An antibody against this site on a BEACH domain-containing protein faces a mixed chemical problem. Helices and loops present aromatic and aliphatic side chains, which favor burial, beside charged ones, which need water or a polar partner.

Target sequence: MQTLTDNRLDFHQKLEFVWDETFLTGKTYFQPPSNIKLEYPCMVYEPSGIENRNADNEPYRRNFRYSVKVISKSPLHPVIDRLLNFKYCTYDRHYVADGLNHDVFTIYN

Starting antibody Fv: VH: QVQLVQSGAEVKKPGASVKVSCKASGYTFTDYTIHWVRQAPGQRLEWMGDIYVIADVTGYNQKFKGRVTITRDTSASTAYMELSSLRSEDTAVYYCARGKKGRLDSWGQGTLVTVSS VL: DIVMTQSPLSLPVTPGEPASISCRSRQSLLLYNGINALAWYLQKPGQSPQLLIYKASDRASGVPDRFSGSGSGTDFTLKISRVEAEDVGVYYCFQLLQLPYTFGGGTKLEIK

Structure prediction before any mutation:
Amino acid sequence: MQTLTDNRLDFHQKLEFVWDETFLTGKTYFQPPSNIKLEYPCMVYEPSGIENRNADNEPYRRNFRYSVKVISKSPLHPVIDRLLNFKYCTYDRHYVADGLNHDVFTIYN
Amino acid sequence: QVQLVQSGAEVKKPGASVKVSCKASGYTFTDYTIHWVRQAPGQRLEWMGDIYVIADVTGYNQKFKGRVTITRDTSASTAYMELSSLRSEDTAVYYCARGKKGRLDSWGQGTLVTVSS
Amino acid sequence: DIVMTQSPLSLPVTPGEPASISCRSRQSLLLYNGINALAWYLQKPGQSPQLLIYKASDRASGVPDRFSGSGSGTDFTLKISRVEAEDVGVYYCFQLLQLPYTFGGGTKLEIK
Repeated sequence: MQTLTDNRLDFHQKLEFVWDETFLTGKTYFQPPSNIKLEYPCMVYEPSGIENRNADNEPYRRNFRYSVKVISKSPLHPVIDRLLNFKYCTYDRHYVADGLNHDVFTIYN
Repeated sequence: QVQLVQSGAEVKKPGASVKVSCKASGYTFTDYTIHWVRQAPGQRLEWMGDIYVIADVTGYNQKFKGRVTITRDTSASTAYMELSSLRSEDTAVYYCARGKKGRLDSWGQGTLVTVSS
Repeated sequence: DIVMTQSPLSLPVTPGEPASISCRSRQSLLLYNGINALAWYLQKPGQSPQLLIYKASDRASGVPDRFSGSGSGTDFTLKISRVEAEDVGVYYCFQLLQLPYTFGGGTKLEIK
């Protein structure tokens, strides 16, 4: 159905719209290189798997799994709420590192 | 001219479902969010949920937990709200509204849904 | 859910006089970027709601300049500098900070 590239670009658009709908201005990074200084708040995401699934009465389909991290100086409840409403989203954990909140999600697209 | 035209009034029995449509015109449907808001007689407005049209991403009020489903058909420039397991307290006028950056700047005419036992 | 409380419940006003409507949220609506996630809507009798103010103080397109919004954090005010007959209806504040988005209880503006 979708290629990996098409699916990733579609997913990137969905993450960008979360910023647009919440009055917030944040950056969305796909697998940023270690030499890039991140701007906050941001979402950082990377592929974490591809799962092949057959649905009832459906041909073969792929589900692309992403690890998504929201990194912020202040709690970003609007962004977190929107991500939790993605159809296939699991909230994995929260932690603080270097004075920054990290909220980690697994989202299939 | 921006318009949101909703389907007509409905009368339902408890336990049934209702699906209200909201047809958009006068703007690029995929550039906006569609929100659903209801108002029971004499009561305040109550936000039910929304849909990010281009991305097919929804947000819901947990009060309706699993009873509300918001969808869209981009080829028809139409959004839908389906409310299942209807109760008498679901009697209300249901509005759709287009949104951008939290501004609900154009509203449909409302659809009265009456749930009577 | 963020509880939104409006006062007064009913506001009778003589045409040409000012009006002031208060909205209080139980949690701050101020985002880190200085934006307050609050809007004001008017529902005229028999009509759908219409947007008046967003971001607490920005007038929506086509809204007369006699309407102004102010406040930050938990306390917000909608003012009408000179009430006209067409301003009759119920005014709602609306928070867009977090899901579910919630409306205030409404303030009914009436001509005296």

Numbering runs sequentially along each chain. All structures and binding effects here are model predictions, and experiments might show something different. Each variant is compared with the parent sequence, the best design up to that point.

## Variant 1

Q: What does heavy-chain D50E do in CDR-H2?

A: It ranks far worse. Asp50 forms a salt bridge with target Arg82, while the glutamate version has no reliable modelled placement. The charge is unchanged, so the extra length may fit poorly in these surroundings.

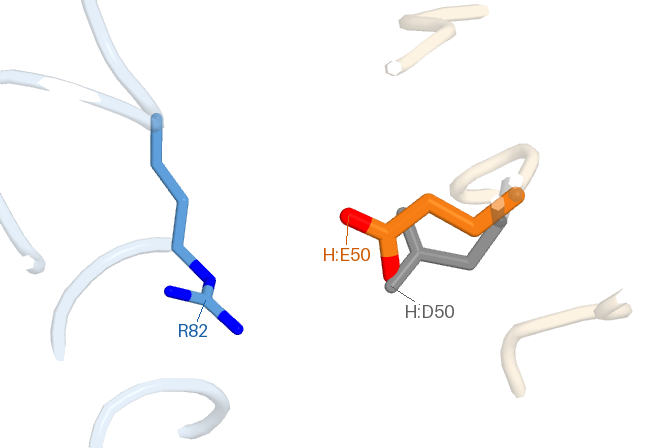
Heavy-chain D50E near target Arg82, with the old side chain gray, the new one orange and the target blue. In every panel, a dashed line is a polar contact in that particular model; the text counts only contacts that most of the models share.

## Variant 2

Q: What if heavy-chain D50E comes with light-chain L96Q/Y101Q in CDR-L3?

A: Computed binding is about level, so the parent stays. Glu50 bridges to target Arg82 but sits near the like charge of target Glu21. Light-chain Gln96 rests on target Phe23 as leucine did, and Gln101 loses tyrosine's hydrogen bond to Arg82. Glutamate can therefore be accommodated, perhaps because the light-chain changes make room.

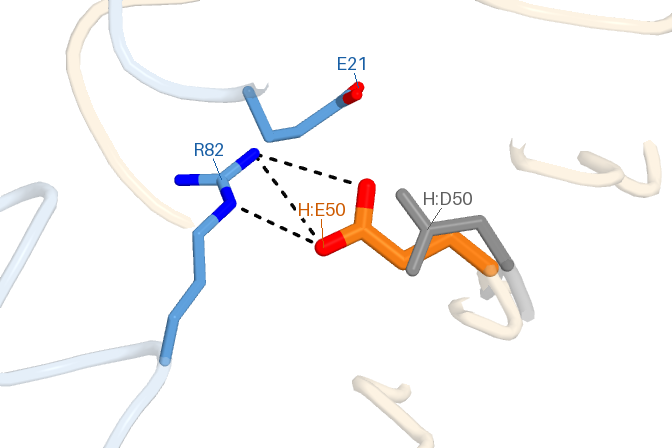
Heavy-chain D50E with target Glu21 and Arg82.

## Variant 3

Q: How does heavy-chain T33V/V57A/K101G, spanning that chain's CDRs, fare?

A: The modelled interaction gets stronger, and this becomes the parent. Val33 gives up threonine's hydrogen bond to target Glu21 but lies against both Glu21 and Phe17. Ala57 keeps target Phe86 and loses Lys14. Where Lys101 only grazed the target, Gly101 hydrogen-bonds to Glu21 through its backbone.

Elsewhere, heavy-chain Ala55 reaches target Phe86 and heavy-chain Thr58 gains a backbone hydrogen bond to target Asn85, while light-chain Leu99 lets go of target Asp81. Smaller side chains may let the loops settle differently, but no single change can take the credit.

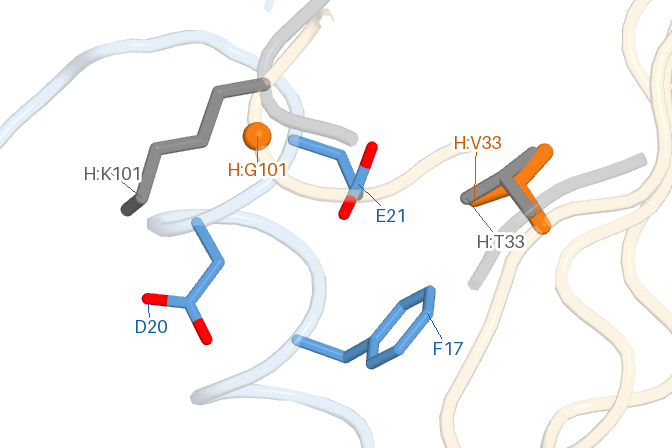
Heavy-chain K101G and T33V with target Phe17, Asp20 and Glu21.

## Variant 4

Q: What follows from light-chain Y32I in CDR-L1?

A: Computed binding drops sharply. Tyr32 lies against target Leu24, Pro41 and Leu76, and with isoleucine the complex has no dependable arrangement. A side chain branched close to the backbone may suit this loop poorly.

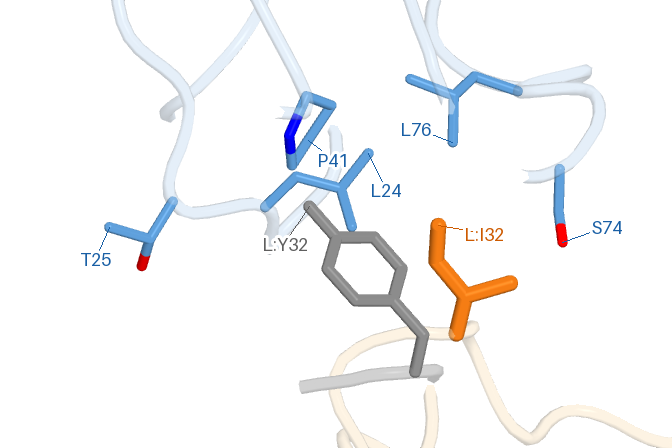
Light-chain Y32I with target Leu24, Thr25, Pro41, Ser74 and Leu76.

## Variant 5

Q: Does heavy-chain V53I in CDR-H2 make a difference?

A: It ranks better and is carried forward. Neither valine nor isoleucine makes lasting contact with the target, so the contacts do not explain the gain.

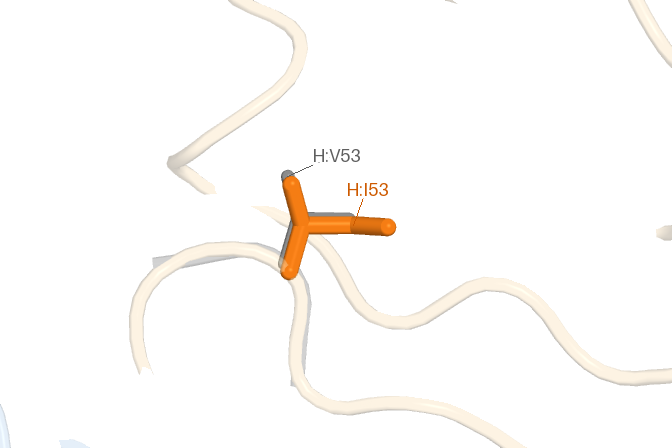
Heavy-chain V53I, with no target residue close enough to draw.

## Variant 6

Q: How does light-chain Y32S compare?

A: The ranking hardly moves, and tyrosine stays. In this parent Tyr32 rests on target Ser74 and Leu76, whereas serine only brushes Leu24 and Ser74. The ring appears dispensable here, so isoleucine's result more likely reflects shape than lost packing, though the parents differ.

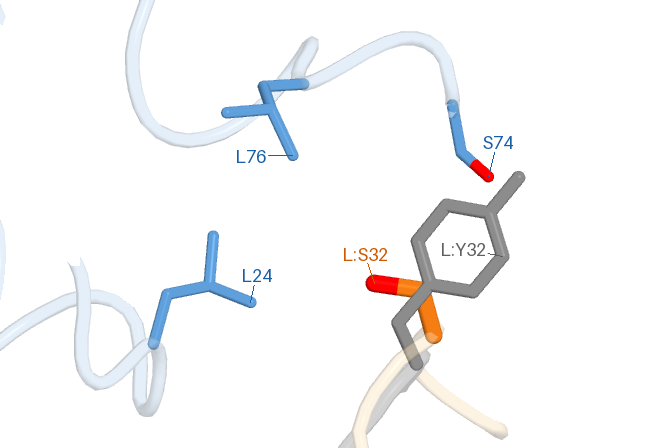
Light-chain Y32S with target Leu24, Ser74 and Leu76.

## Variant 7

Q: What comes of heavy-chain Y32T/K100Y with light-chain N33S?

A: The set is predicted to destabilize the complex greatly, and no trustworthy structure emerges. In the parent, heavy-chain Tyr32 and Lys100 merely skim target Phe17 and Glu21, respectively, while light-chain Asn33 hydrogen-bonds to the backbone of target Phe23. Serine may be too short for that bond, but any of the changes could be responsible.

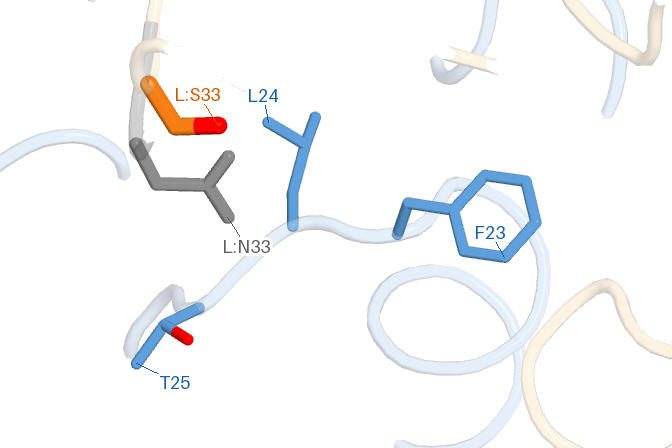
Light-chain N33S with target Phe23, Leu24 and Thr25.

## Variant 8

Q: And heavy-chain Y52H/G101P with light-chain I35V?

A: The modelled interaction becomes much weaker, with the antibody's position uncertain. Heavy-chain Tyr52 had covered target Phe17, Val18, Glu21 and Arg82, also hydrogen-bonding to Arg82, and histidine has less reach. Proline lacks the backbone NH that Gly101 can offer target Glu21. Valine shortens light-chain Ile35, which touched target Phe23. Each is a plausible cost, though none is isolated.

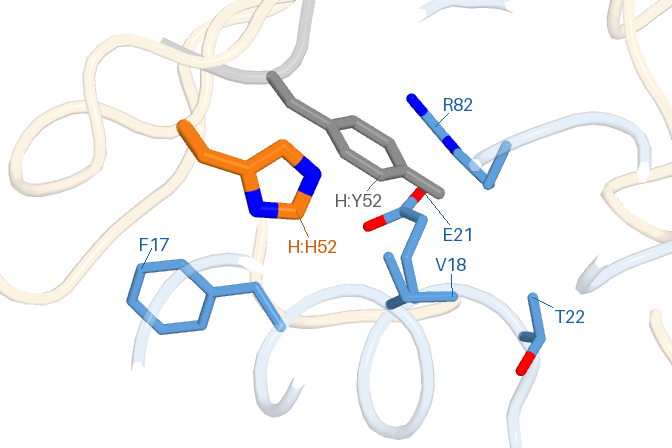
Heavy-chain Y52H with target Phe17, Val18, Glu21, Thr22 and Arg82.

## Variant 9

Q: What is the effect of light-chain A37P in CDR-L1?

A: Computed binding goes up, and proline joins the parent sequence. Both residues sit against target Phe23. Proline's compact ring may offer that aromatic side chain more nonpolar surface, or may steady the loop.

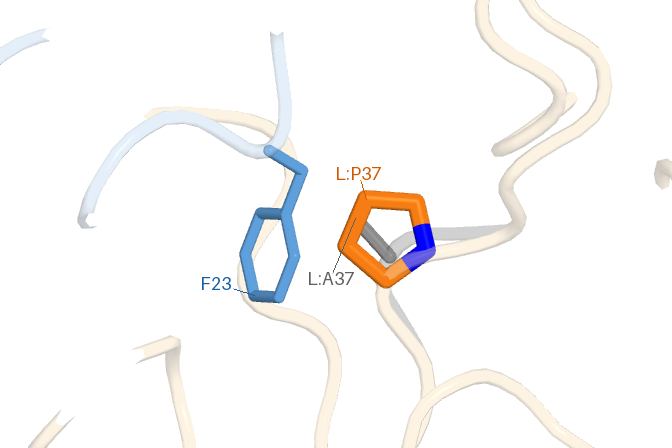
Light-chain A37P beside target Phe23.

## Variant 10

Q: What happens with heavy-chain D31G in CDR-H1?

A: The modelled interaction is essentially unchanged, and Asp31 remains. Aspartate and glycine both make only glancing contact with target Phe17, suggesting that this side chain contributes little.

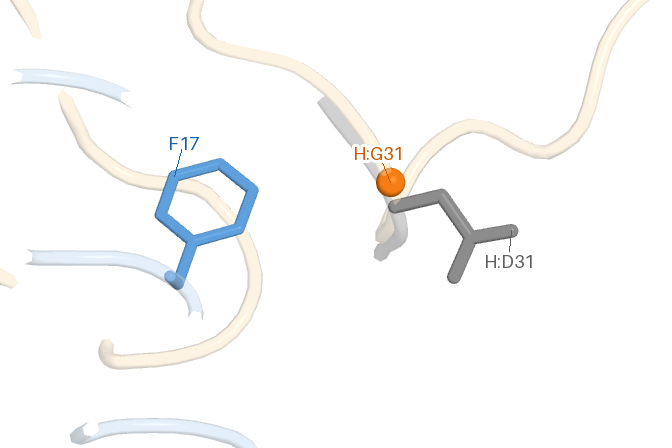
Heavy-chain D31G near target Phe17.

## Variant 11

Q: Where does heavy-chain G101L with light-chain N33K/P37A rank?

A: Far below the parent, with no convincing binding geometry. Leucine may disturb the backbone bond from heavy-chain Gly101 to target Glu21, and lysine removes the light-chain Asn33 amide that bonds to target Phe23. Restoring Ala37 beside Phe23 undoes a gain, but earlier parents tolerated alanine, so it is unlikely to be the whole cause.

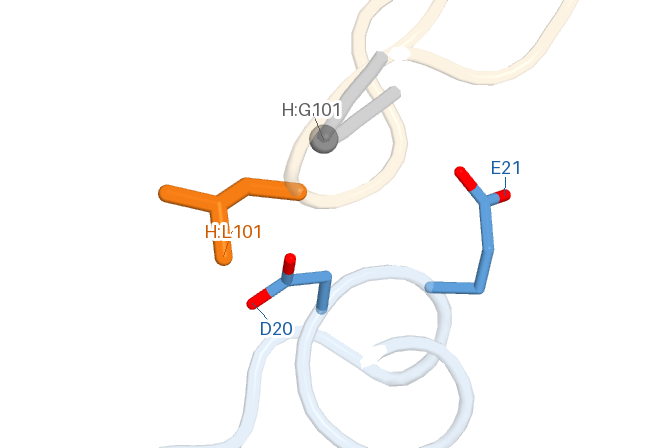
Heavy-chain G101L with target Asp20 and Glu21.

## Variant 12

Q: How does light-chain P37N perform?

A: Computed binding falls steeply. Pro37 nestles against target Phe23, while the asparagine variant cannot be placed with confidence. Since alanine and proline both fit, this spot probably prefers a compact nonpolar residue to a polar amide.

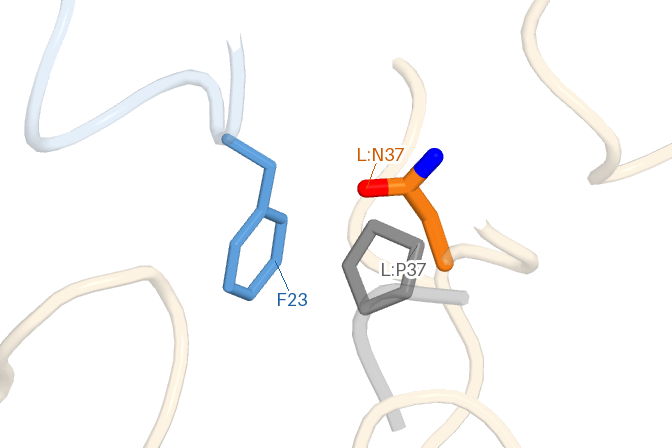
Light-chain P37N beside target Phe23.

## Variant 13

Q: What about heavy-chain D31Y?

A: It ranks about even with the parent, which is kept. Tyrosine, like aspartate, scarcely meets target Phe17. With glycine also neutral, neither size nor charge seems important at this edge.

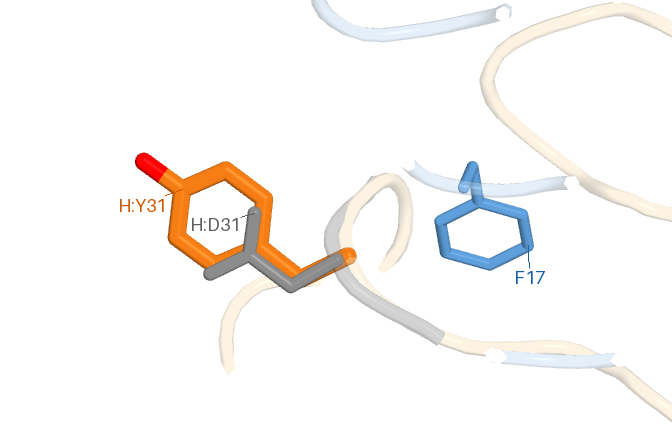
Heavy-chain D31Y near target Phe17.

## Variant 14

Q: What does heavy-chain G102A do in CDR-H3?

A: It is predicted to destabilize the complex severely, leaving its structure unresolved. Gly102 only lightly touches target Glu21 and Phe23, so lost contact explains little. The loop may need a backbone shape that favors glycine, or may lack room for a methyl group.

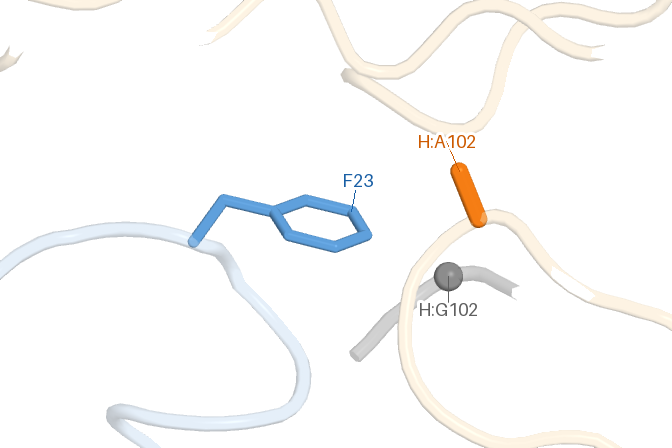
Heavy-chain G102A near target Phe23.

## Variant 15

Q: What results from light-chain Y32S/N33S/D58N?

A: The variant ranks much worse and yields no credible docked structure. In the parent, Tyr32 meets target Leu24 and Pro41, Asn33 bonds to the target Phe23 backbone, and Asp58 in CDR-L2 has no persistent partner on the target. Y32S alone was neutral earlier. Suspicion falls on N33S, since every variant replacing Asn33 ranks far worse, although always alongside other changes.

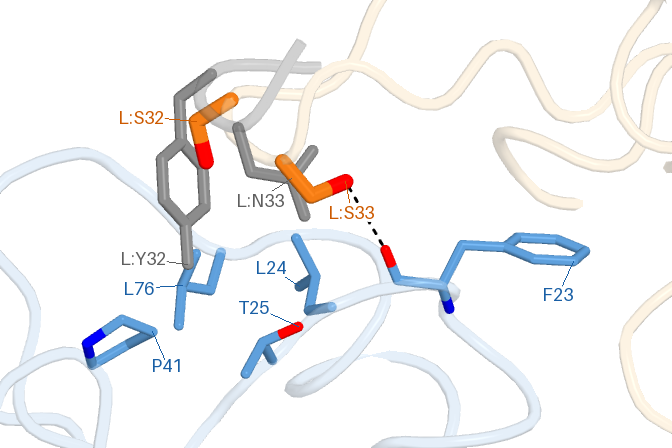
Light-chain N33S and Y32S with target Phe23, Leu24, Thr25, Pro41 and Leu76.

## The resulting design

Variant 9 is the best overall, carrying heavy-chain T33V/V53I/V57A/K101G and light-chain A37P. It ranks far better than the start, and its predicted interface is moderately confident.

Final sequence: VH: QVQLVQSGAEVKKPGASVKVSCKASGYTFTDYVIHWVRQAPGQRLEWMGDIYIIADATGYNQKFKGRVTITRDTSASTAYMELSSLRSEDTAVYYCARGKGGRLDSWGQGTLVTVSS VL: DIVMTQSPLSLPVTPGEPASISCRSRQSLLLYNGINPLAWYLQKPGQSPQLLIYKASDRASGVPDRFSGSGSGTDFTLKISRVEAEDVGVYYCFQLLQLPYTFGGGTKLEIK

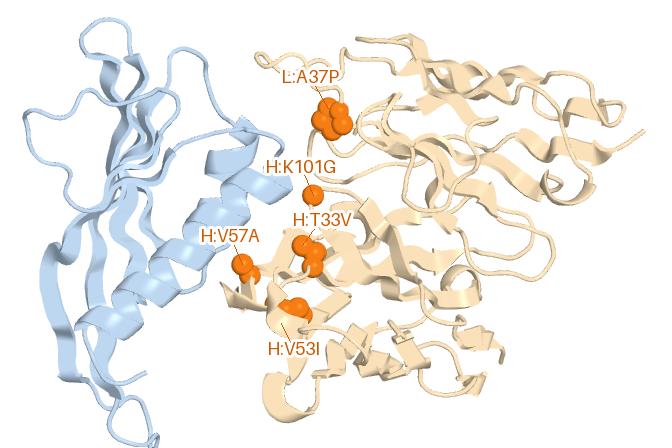
The final complex, with the target pale blue, the antibody pale orange and side chains that differ from the start as orange spheres.

## What this target wants

The predictions favor a largely nonpolar pocket around target Phe23, built from light-chain Leu31, Ile35, Pro37, Lys55 and Leu96, with Asn33 bonding to the target backbone. Proline does best of the residues tried at light-chain 37.

On the target's helices, they favor heavy-chain Val33, Ile54 and aromatic Tyr52 against Phe17, and a backbone hydrogen bond from heavy-chain Gly101 to Glu21. Target Arg82 takes a short acid, heavy-chain Asp50, plus hydrogen bonds from heavy-chain Tyr52 and light-chain Tyr101. Small heavy-chain Ala55 and Ala57 cover target Phe86, while heavy-chain Asp56 pairs with target Lys87 and the Thr58 backbone with target Asn85. Isoleucine is preferred to valine at heavy-chain 53, and heavy-chain 31 is permissive.

The predictions argue against heavy-chain D50E on its own, heavy-chain G102A, and isoleucine at light-chain 32 or asparagine at light-chain 37. Replacing light-chain Asn33 or heavy-chain Tyr52 or Gly101 also looks risky, though that evidence comes only from combined changes.